Target, a LysM peptidoglycan-binding domain-containing protein from the Terrabacteria group (possibly a single domain of it): MSVKFPSQTIPHKITPGDTLYSLAKHHNTTVGAIFSANPGIDPNFLQVGQNIYIPVFKPVAIAKSP

Starting antibody Fv: VH: QVQLVQSGAELKKPGSSVKVSCKASGYTFTNYWINWVKQAPGQGLEWIGRILPYNDEIHYNQDFKDKATLTVDKSTNTAYMELSSLRSEDTAVYYCARQPRDVITDWGQGTLVTVSS VL: DIQMTQSPSTLSASVGDRVTITCKASENIYRILSWYQQKPGKAPKLLIYGASRLQTGVPSRFSGSGSGTDFTLTISSLQPDDFATYYCGQSYTDTSTFGQGTKVEVK

Predicted complex (target, then binder):
């Protein structure tokens, strides 16, 4: 499932040097999926300390949440 | 206001090296990439590479990996590019530029490096 | 590396003309594309980012469009200050690349 609402998203706090491309690569997802998970985000406006949501594209998420 | 102020013009002989400086102000220096761009006389823009002052991460254009060395000095908010084994085709204006987002936004004024015998 | 192909290389125009410059990326860069203006002896100046967003202080006669691989810069009514060289550029990936430039000169 890789549409606007993936089966899981994780929050990410922007760190120095992050770009949408580097975040997509690190989390094995796509820039398109990140755009879909963050409606209205300006792709050229990533500030350190800002939170964004990273979609989990694959079903192999290993989360132990309640 | 973001400013990138580069060192002055250099006249060099073939075989020597040059180190160009780029002093940044008006933003948190460690947070954002500094890019370097070459423009030979009458030519377009050619990306050399970028460095992230936070952790010294560097990405090079393959064509420049044996020509350019990128460094930063976090204590002076200054980025450096050293060009080695200078040849006449290295004659160009060299720009530093800040990449705060997925786009290069703020440019230094450029540094002319002239290599002649 | 992503190749950026700009067209045309040179464009002769008169004040008042509508000017269109195109840029094609060799692969999808979404809307992560910028346009720059450069005048002789000066550093490039950012005009448009995110394909269509106007940088602060840039006249509204400049506009950009496109996504994916095909992008356009438009000057709706060319002014004397607009004779310059224009570059598209991408910083989408870990490397940046620029188009070869389009010189807009007096007809």
């Amino acid at each position: 499932m890789s549409v606007k609402f993936p089966s899981q998203t994780i929050p990410h706090k922007i760190t120095p040097g992050d770009t949408l491309y580097s975040l997509a690569k690190h989390h094995n997802t796509t820039v398109g999926a990140i755009f879909s998970a963050n409606p209205g985000i300006d792709p050229n406006f990533l500030q350190v300390g800002q939170n964004i949501y990273i979609p989990v594209f694959k079903p192999v998420a290993i989360a132990k949440s309640p | 206001q973001v400013q990138l102020v580069q060192s002055g013009a250099e006249l060099k002989k073939p075989g020597s090296s040059v180190k160009v400086s780029c002093k940044a102000s008006g933003y948190t220096f460690t947070n954002y990439w500094i890019n370097w761009v070459k423009q030979a006389p009458g030519q377009g823009l050619e990306w050399i590479g970028r460095i992230l002052p936070y952790n010294d991460e560097i990405h090079y254009n393959q064509d420049f990996k044996d020509k350019a060395t990128l460094t930063v000095d976090k204590s002076t908010n200054t980025a450096y590019m050293e060009l080695s084994s200078l040849r006449s085709e290295d004659t160009a204006v060299y720009y530093c530029a800040r990449q705060p987002r997925d786009v290069i936004t703020d440019w230094g004024q450029g540094t002319l490096v002239t290599v002649s015998s | 590396d992503i190749q950026m192909t700009q067209s045309p290389s040179t464009l002769s125009a008169s004040v008042g003309d509508r000017v269109t410059i195109t840029c094609k990326a060799s692969e999808n860069i979404y809307r992560i594309l910028s346009w720059y203006q450069q005048k002789p002896g000066k550093a490039p100046k950012l005009l448009i980012y995110g394909a269509s967003r106007l940088q602060t202080g840039v006249p509204s006669r400049f506009s950009g469009s496109g996504s994916g691989t095909d992008f356009t810069l438009t000057i709706s009514s060319l002014q004397p200050d607009d004779f310059a060289t224009y570059y598209c550029g991408q910083s989408y990936t870990d490397t940046s690349t620029f188009g070869q430039g389009t010189k807009v000169e007096v007809k």

Antibody residues are marked HC (heavy chain) or LC (light chain) and numbered sequentially along each chain; unmarked residues belong to the target. All structures and effects on binding described here were computed, and none was measured in a laboratory.

The site combined a loop from Pro16 to Thr19, helical surfaces at Leu20 to Lys25 and Val31 to Phe35, and the stretch from Asp42 to Val48. In the starting model, HC Asn31 and HC Trp33 hydrogen-bonded to the Gly17 backbone, CDR-H3 reached Leu20 and Asn44, and the light chain lay against the helices and Asp42 to Asn44. Each candidate was made from, and compared with, the best design so far, termed the parent.

The first candidate, HC Leu52 to Tyr with LC Tyr30 to Glu and LC Tyr92 to Phe, scored far below the parent. No reliable binding mode emerged. In the parent, HC Leu52 had rested on Pro16 and Gly17, LC Tyr30 on Val31, Gly32 and Phe35, and LC Tyr92 on Tyr21 and Val31. A carboxylate probably suited the nonpolar patch around Phe35 poorly, although any of the substitutions could have contributed.

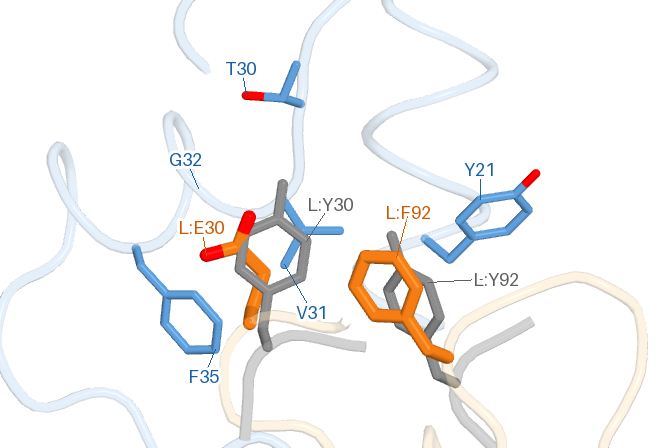
LC Tyr30 to Glu and LC Tyr92 to Phe near Tyr21, Val31 and Phe35, with old side chains gray, new ones orange and target residues blue. Dashes in these pictures mark polar contacts in a single prediction; a bond that most other predictions lack is treated as absent in the text.

HC Arg101 to Ile with HC Asp102 to Tyr was predicted to bind worse. HC Ile101 touched Pro43, Asn44 and Leu46 but gave up the arginine's hydrogen bond to the Asn44 backbone. HC Tyr102 still bonded to the Leu20 backbone and added a bond to that of Tyr21. However, HC Asn31 and HC Trp33 lost their hydrogen bonds to Gly17, suggesting that the local gains came at the expense of CDR-H1.

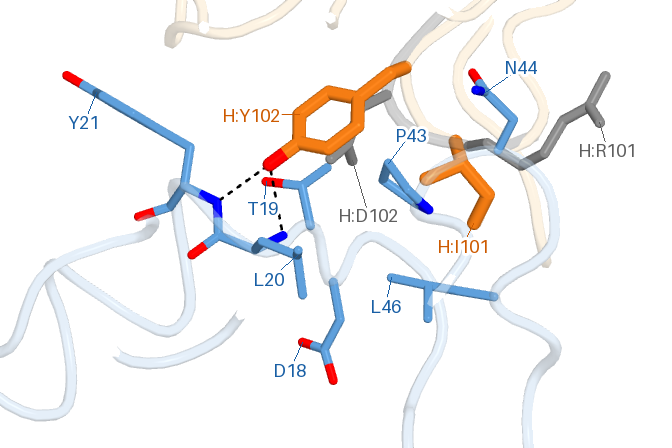
HC Arg101 to Ile and HC Asp102 to Tyr beside Thr19, Leu20, Asn44 and Leu46.

The calculation disfavored the combination of HC Arg101 to Tyr, LC Ile32 to Val and LC Asp94 to His. HC Tyr101 spread over Ile14, Asp18, Thr19, Leu20, Pro43 and Leu46. Meanwhile, the shorter LC Val32 no longer reached Pro43, LC His94 lacked the aspartate's salt bridge to Lys25, and HC Asn31 lost its backbone bond to Gly17. These losses may have outweighed the broader packing.

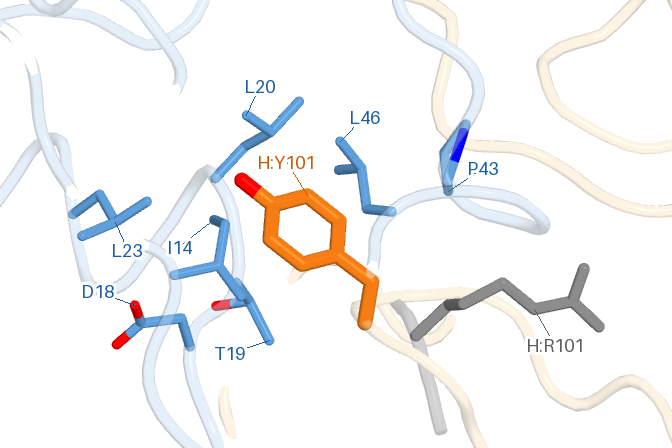
HC Arg101 to Tyr among Ile14, Asp18, Thr19, Leu20 and Leu46.

A candidate carrying LC Tyr30 to Arg and LC Asp94 to Gly scored far below the parent. The complex could not be modelled with confidence. The substitutions removed both the ring covering Val31, Gly32 and Phe35 and the acid paired with Lys25. Charges of either sign at LC position 30 had now accompanied a steep decline, consistent with a preference for an uncharged side chain there.

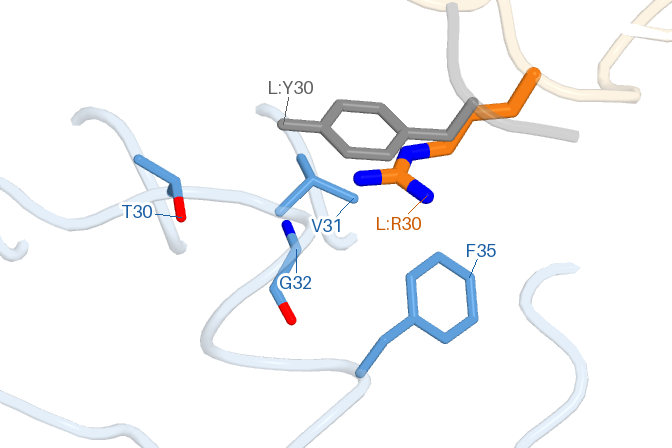
LC Tyr30 to Arg facing Val31, Gly32 and Phe35.

HC Tyr54 to Phe, HC Arg101 to Ser and LC Tyr49 to Glu were together predicted to be tolerated, with little net change. HC Phe54 kept the contact with Pro16, while HC Ser101 touched Leu46 in place of Asn44 and Phe45. LC Glu49 hydrogen-bonded to Asn44 but brought a like charge close to Asp42. The arginine thus appeared dispensable, unless the new bond had compensated for it.

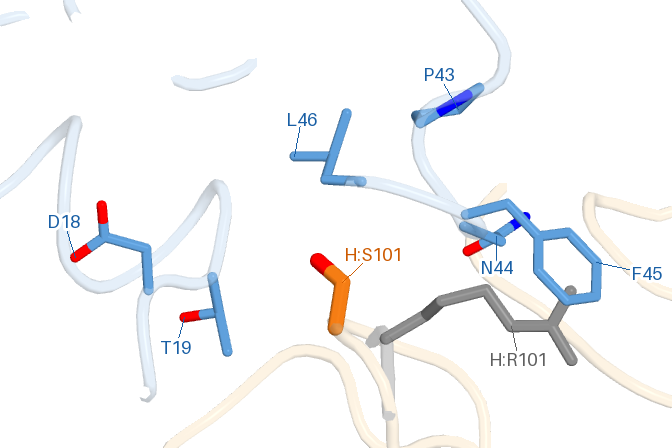
HC Arg101 to Ser near Asn44, Phe45 and Leu46.

HC Arg101 to Met with LC Arg53 to Phe was predicted to bind better, and this candidate became the parent. HC Met101 left Asn44 and Phe45 to lie against Ile14, Asp18, Thr19, Leu20 and Leu46, a partly hydrophobic surface plausibly suited to a flexible, nonpolar chain. Tyrosine had reached the same surface, but here the bonds to Gly17 survived. LC Phe53 stayed against Asp42 without the former salt bridge, and HC Tyr32 gained a hydrogen bond to the Val48 backbone. Neither substitution was tested alone.

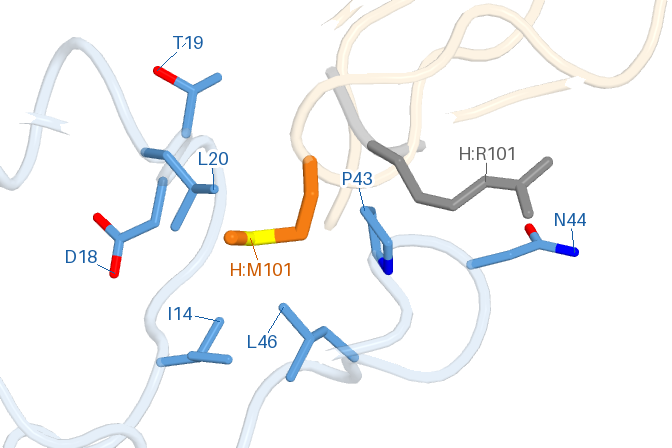
HC Arg101 to Met alongside Ile14, Asp18, Thr19, Leu20 and Leu46.

Pairing HC Tyr32 to Phe with LC Tyr49 to Ser was predicted to be damaging. Without its hydroxyl, HC Phe32 lost the hydrogen bonds to Gln47 and Val48 and made no lasting contact. LC Ser49 kept a hydrogen bond to Asp42 but lacked the ring that had covered Asp42, Pro43 and Asn44. New packing by HC Met101 on Pro43 and HC Val103 on Asn44 apparently did not compensate.

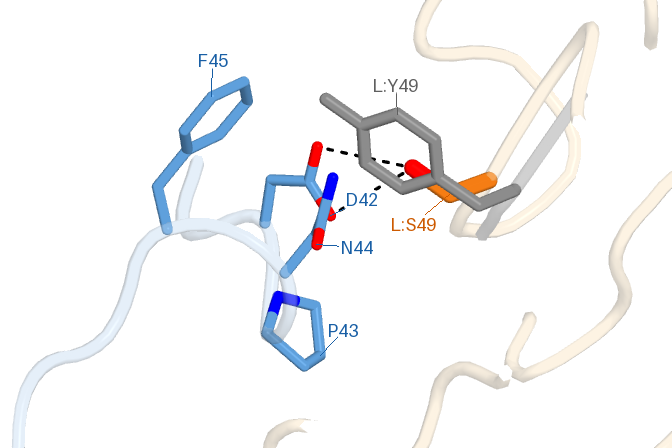
LC Tyr49 to Ser opposite Asp42, Pro43 and Asn44.

The candidate with HC Tyr32 to Asn, HC Pro100 to Thr and LC Arg31 to Lys scored about level with the parent, which was retained. HC Asn32 disengaged from Gln47 and Val48, LC Lys31 lost the arginine's contact with Phe35, and the bond between HC Asn31 and Gly17 disappeared. HC Thr100 hydrogen-bonded to Asn44, which the proline had only grazed, and this may have offset the losses.

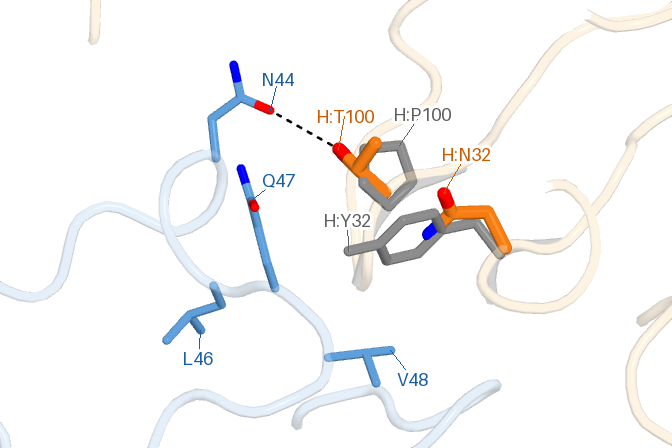
HC Tyr32 to Asn and HC Pro100 to Thr near Asn44, Gln47 and Val48.

Combining HC Tyr32 to Lys, HC Arg50 to Ala and HC Val103 to Ile gave a candidate predicted to bind worse. HC Lys32 only brushed Leu46 to Val48, HC Ala50 gave up a marginal contact with Thr19, and the larger HC Ile103 settled against Pro43. HC Asn31 gained contact with Pro16 but lost its bond to Gly17, HC Leu52 left Pro16, and LC Asp94 left Tyr21. The cost seemed to be spread across the interface.

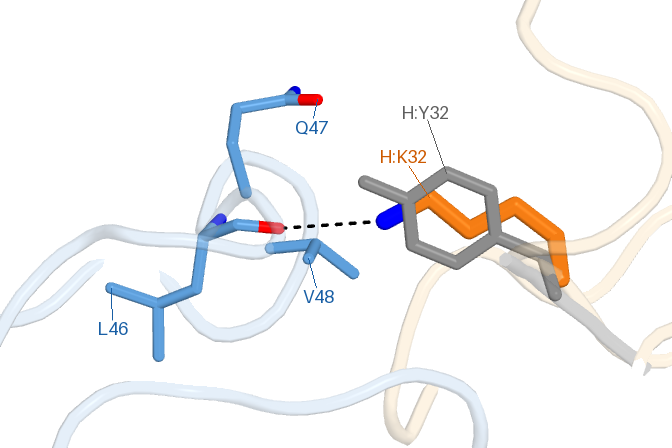
HC Tyr32 to Lys next to Leu46, Gln47 and Val48.

HC Asp102 to Pro, LC Tyr30 to Phe and LC Arg31 to Lys were jointly disfavored by the calculation. The antibody shifted on the target. HC Pro102, which could not donate a hydrogen bond, lay against Pro43 and Asn44 instead of Thr19 and Leu20. LC Phe30 kept Val31 and Phe35 but not Gly32, and LC Lys31 left Phe35. CDR-H1 lost backbone bonds to Gly17 and Val48, suggesting that HC Asp102 had helped to position the whole interface.

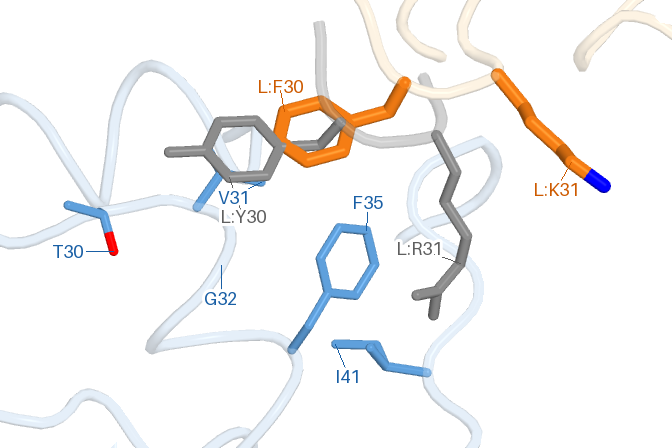
LC Tyr30 to Phe and LC Arg31 to Lys near Val31, Gly32 and Phe35.

With HC Leu52 to Met, HC Met101 to Ile and HC Asp102 to Gly, the candidate scored far below the parent. HC Met52 preserved the contacts with Pro16 and Gly17, which pointed to CDR-H3 as the likelier cause. The shorter, branched HC Ile101 no longer reached Ile14 or Leu20, and HC Gly102 lost both the packing on Thr19 and Leu20 and the bond to the Leu20 backbone. CDR-H1 again lost bonds to Gly17 and Val48.

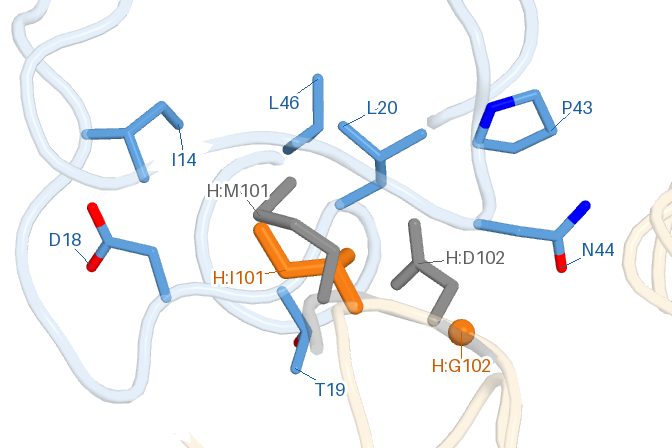
HC Met101 to Ile and HC Asp102 to Gly near Ile14, Thr19, Leu20 and Leu46.

The set HC Met101 to Ile, LC Tyr30 to Phe and LC Thr93 to Ser was predicted to bind worse. LC Phe30 reproduced the tyrosine's contacts, whereas LC Ser93 had only a faint contact with Tyr21. HC Ile101 retained Thr19 and Leu46 but missed Ile14, Asp18 and Leu20, and HC Asn31 lost its bond to Gly17. With HC Asp102 intact this time, the result lent support to the importance of methionine's reach.

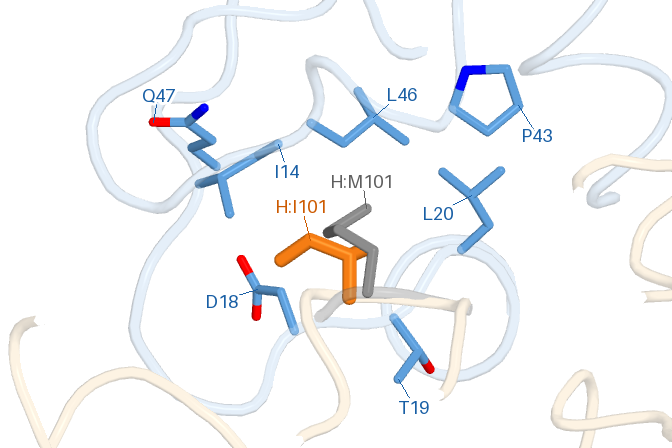
HC Met101 to Ile facing Ile14, Thr19, Leu20 and Leu46.

HC Asn31 to Trp, HC Thr105 to Lys and LC Thr93 to Lys were together predicted to be advantageous and were carried forward. HC Trp31 kept the backbone bond to Gly17 and the contact with Val48, and its larger ring also reached Pro16. HC Lys105 hydrogen-bonded to Asn44, which the threonine had scarcely reached, while LC Lys93 maintained the packing on Tyr21. Either the added nonpolar surface or the new bond could have accounted for the gain.

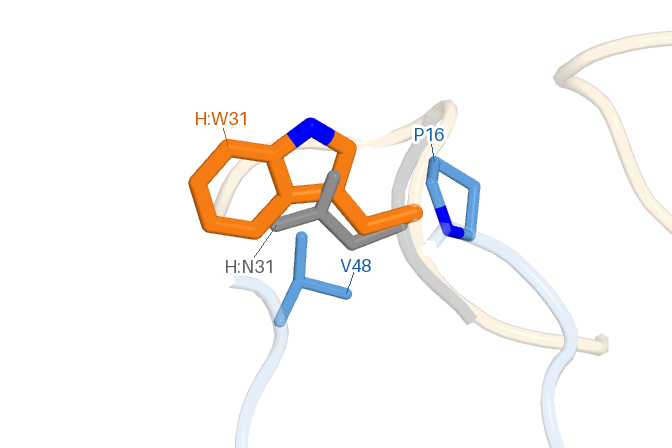
HC Asn31 to Trp with Pro16 and Val48.

The candidate bearing HC Tyr32 to Asp, HC Glu57 to Lys and HC Val103 to Thr scored above the parent and replaced it. The contacts did not explain this result. None of the new side chains engaged the target steadily, and the tyrosine's packing and hydrogen bond at Val48 were lost, so those interactions appeared nonessential.

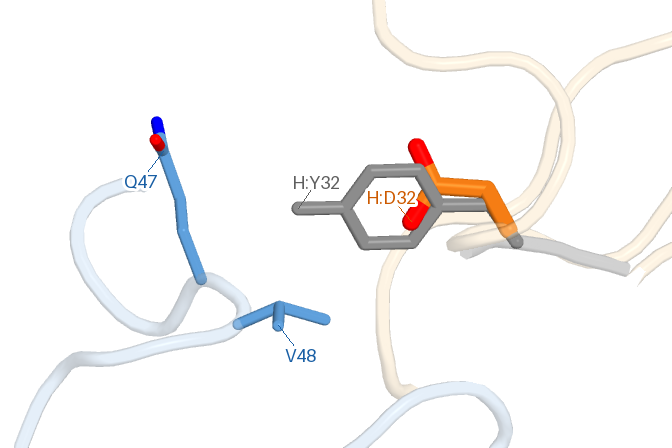
HC Tyr32 to Asp near Gln47 and Val48.

HC Met101 to Lys with HC Asp102 to Leu was predicted to be severely damaging. The binding mode shifted, and the charged HC Lys101 kept Leu46 but left Ile14 and Asp18 to Leu20 for Phe45. HC Leu102 touched Thr19 and Pro43 without bonding to the Leu20 backbone. HC Trp31, HC Trp33 and HC Leu52 lost their interactions with Gly17, and a restored salt bridge between LC Asp94 and Lys25 evidently could not make up for this.

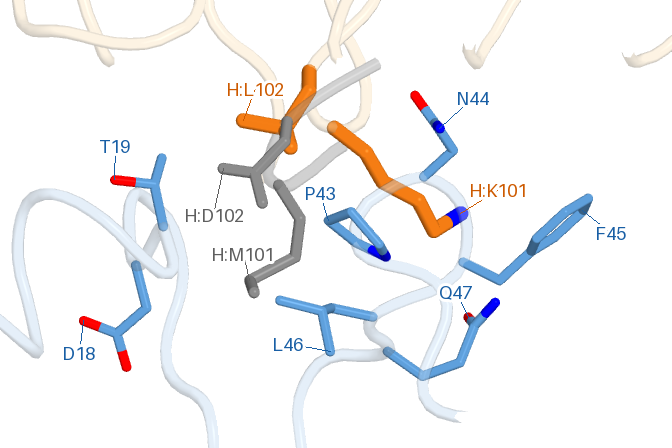
HC Met101 to Lys and HC Asp102 to Leu near Thr19, Pro43, Phe45 and Leu46.

The best design overall carried HC Trp31, Asp32, Lys57, Met101, Thr103 and Lys105, together with LC Phe53 and Lys93. It was predicted to bind far better than the starting antibody, and its interface was modelled with confidence.

Final sequence: VH: QVQLVQSGAELKKPGSSVKVSCKASGYTFTWDWINWVKQAPGQGLEWIGRILPYNDKIHYNQDFKDKATLTVDKSTNTAYMELSSLRSEDTAVYYCARQPMDTIKDWGQGTLVTVSS VL: DIQMTQSPSTLSASVGDRVTITCKASENIYRILSWYQQKPGKAPKLLIYGASFLQTGVPSRFSGSGSGTDFTLTISSLQPDDFATYYCGQSYKDTSTFGQGTKVEVK

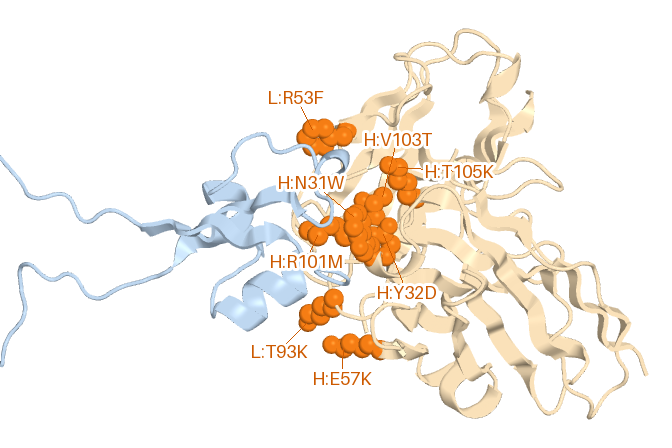
The final complex, with the target pale blue, the antibody pale orange and side chains differing from the start as orange spheres.

For this target, the predictions favored a heavy chain anchored on the Pro16 to Leu20 segment, although no substitution was assessed in isolation. HC Trp31 and HC Trp33 hydrogen-bonded to the Gly17 backbone, with HC Leu52 and an aromatic ring at HC position 54 covering Pro16. The preferred CDR-H3 placed a long, flexible, nonpolar methionine at HC position 101, spanning Ile14, Leu20 and Leu46, and kept HC Asp102 bonded to the Leu20 backbone. A hydrogen-bonding partner for Asn44, such as HC Lys105, also appeared useful.

On the light chain, the predictions favored aromatic rings: LC Tyr30 over Val31, Gly32 and Phe35, LC Tyr92 against Tyr21 and Val31, and LC Tyr49 and LC Phe53 over Asp42 and Pro43. The best design needed no salt bridge to Asp42 or Lys25. The calculation disfavored every candidate that replaced HC Asp102, put a charge at LC position 30, or used isoleucine or lysine at HC position 101, and most that loosened the hold on Gly17.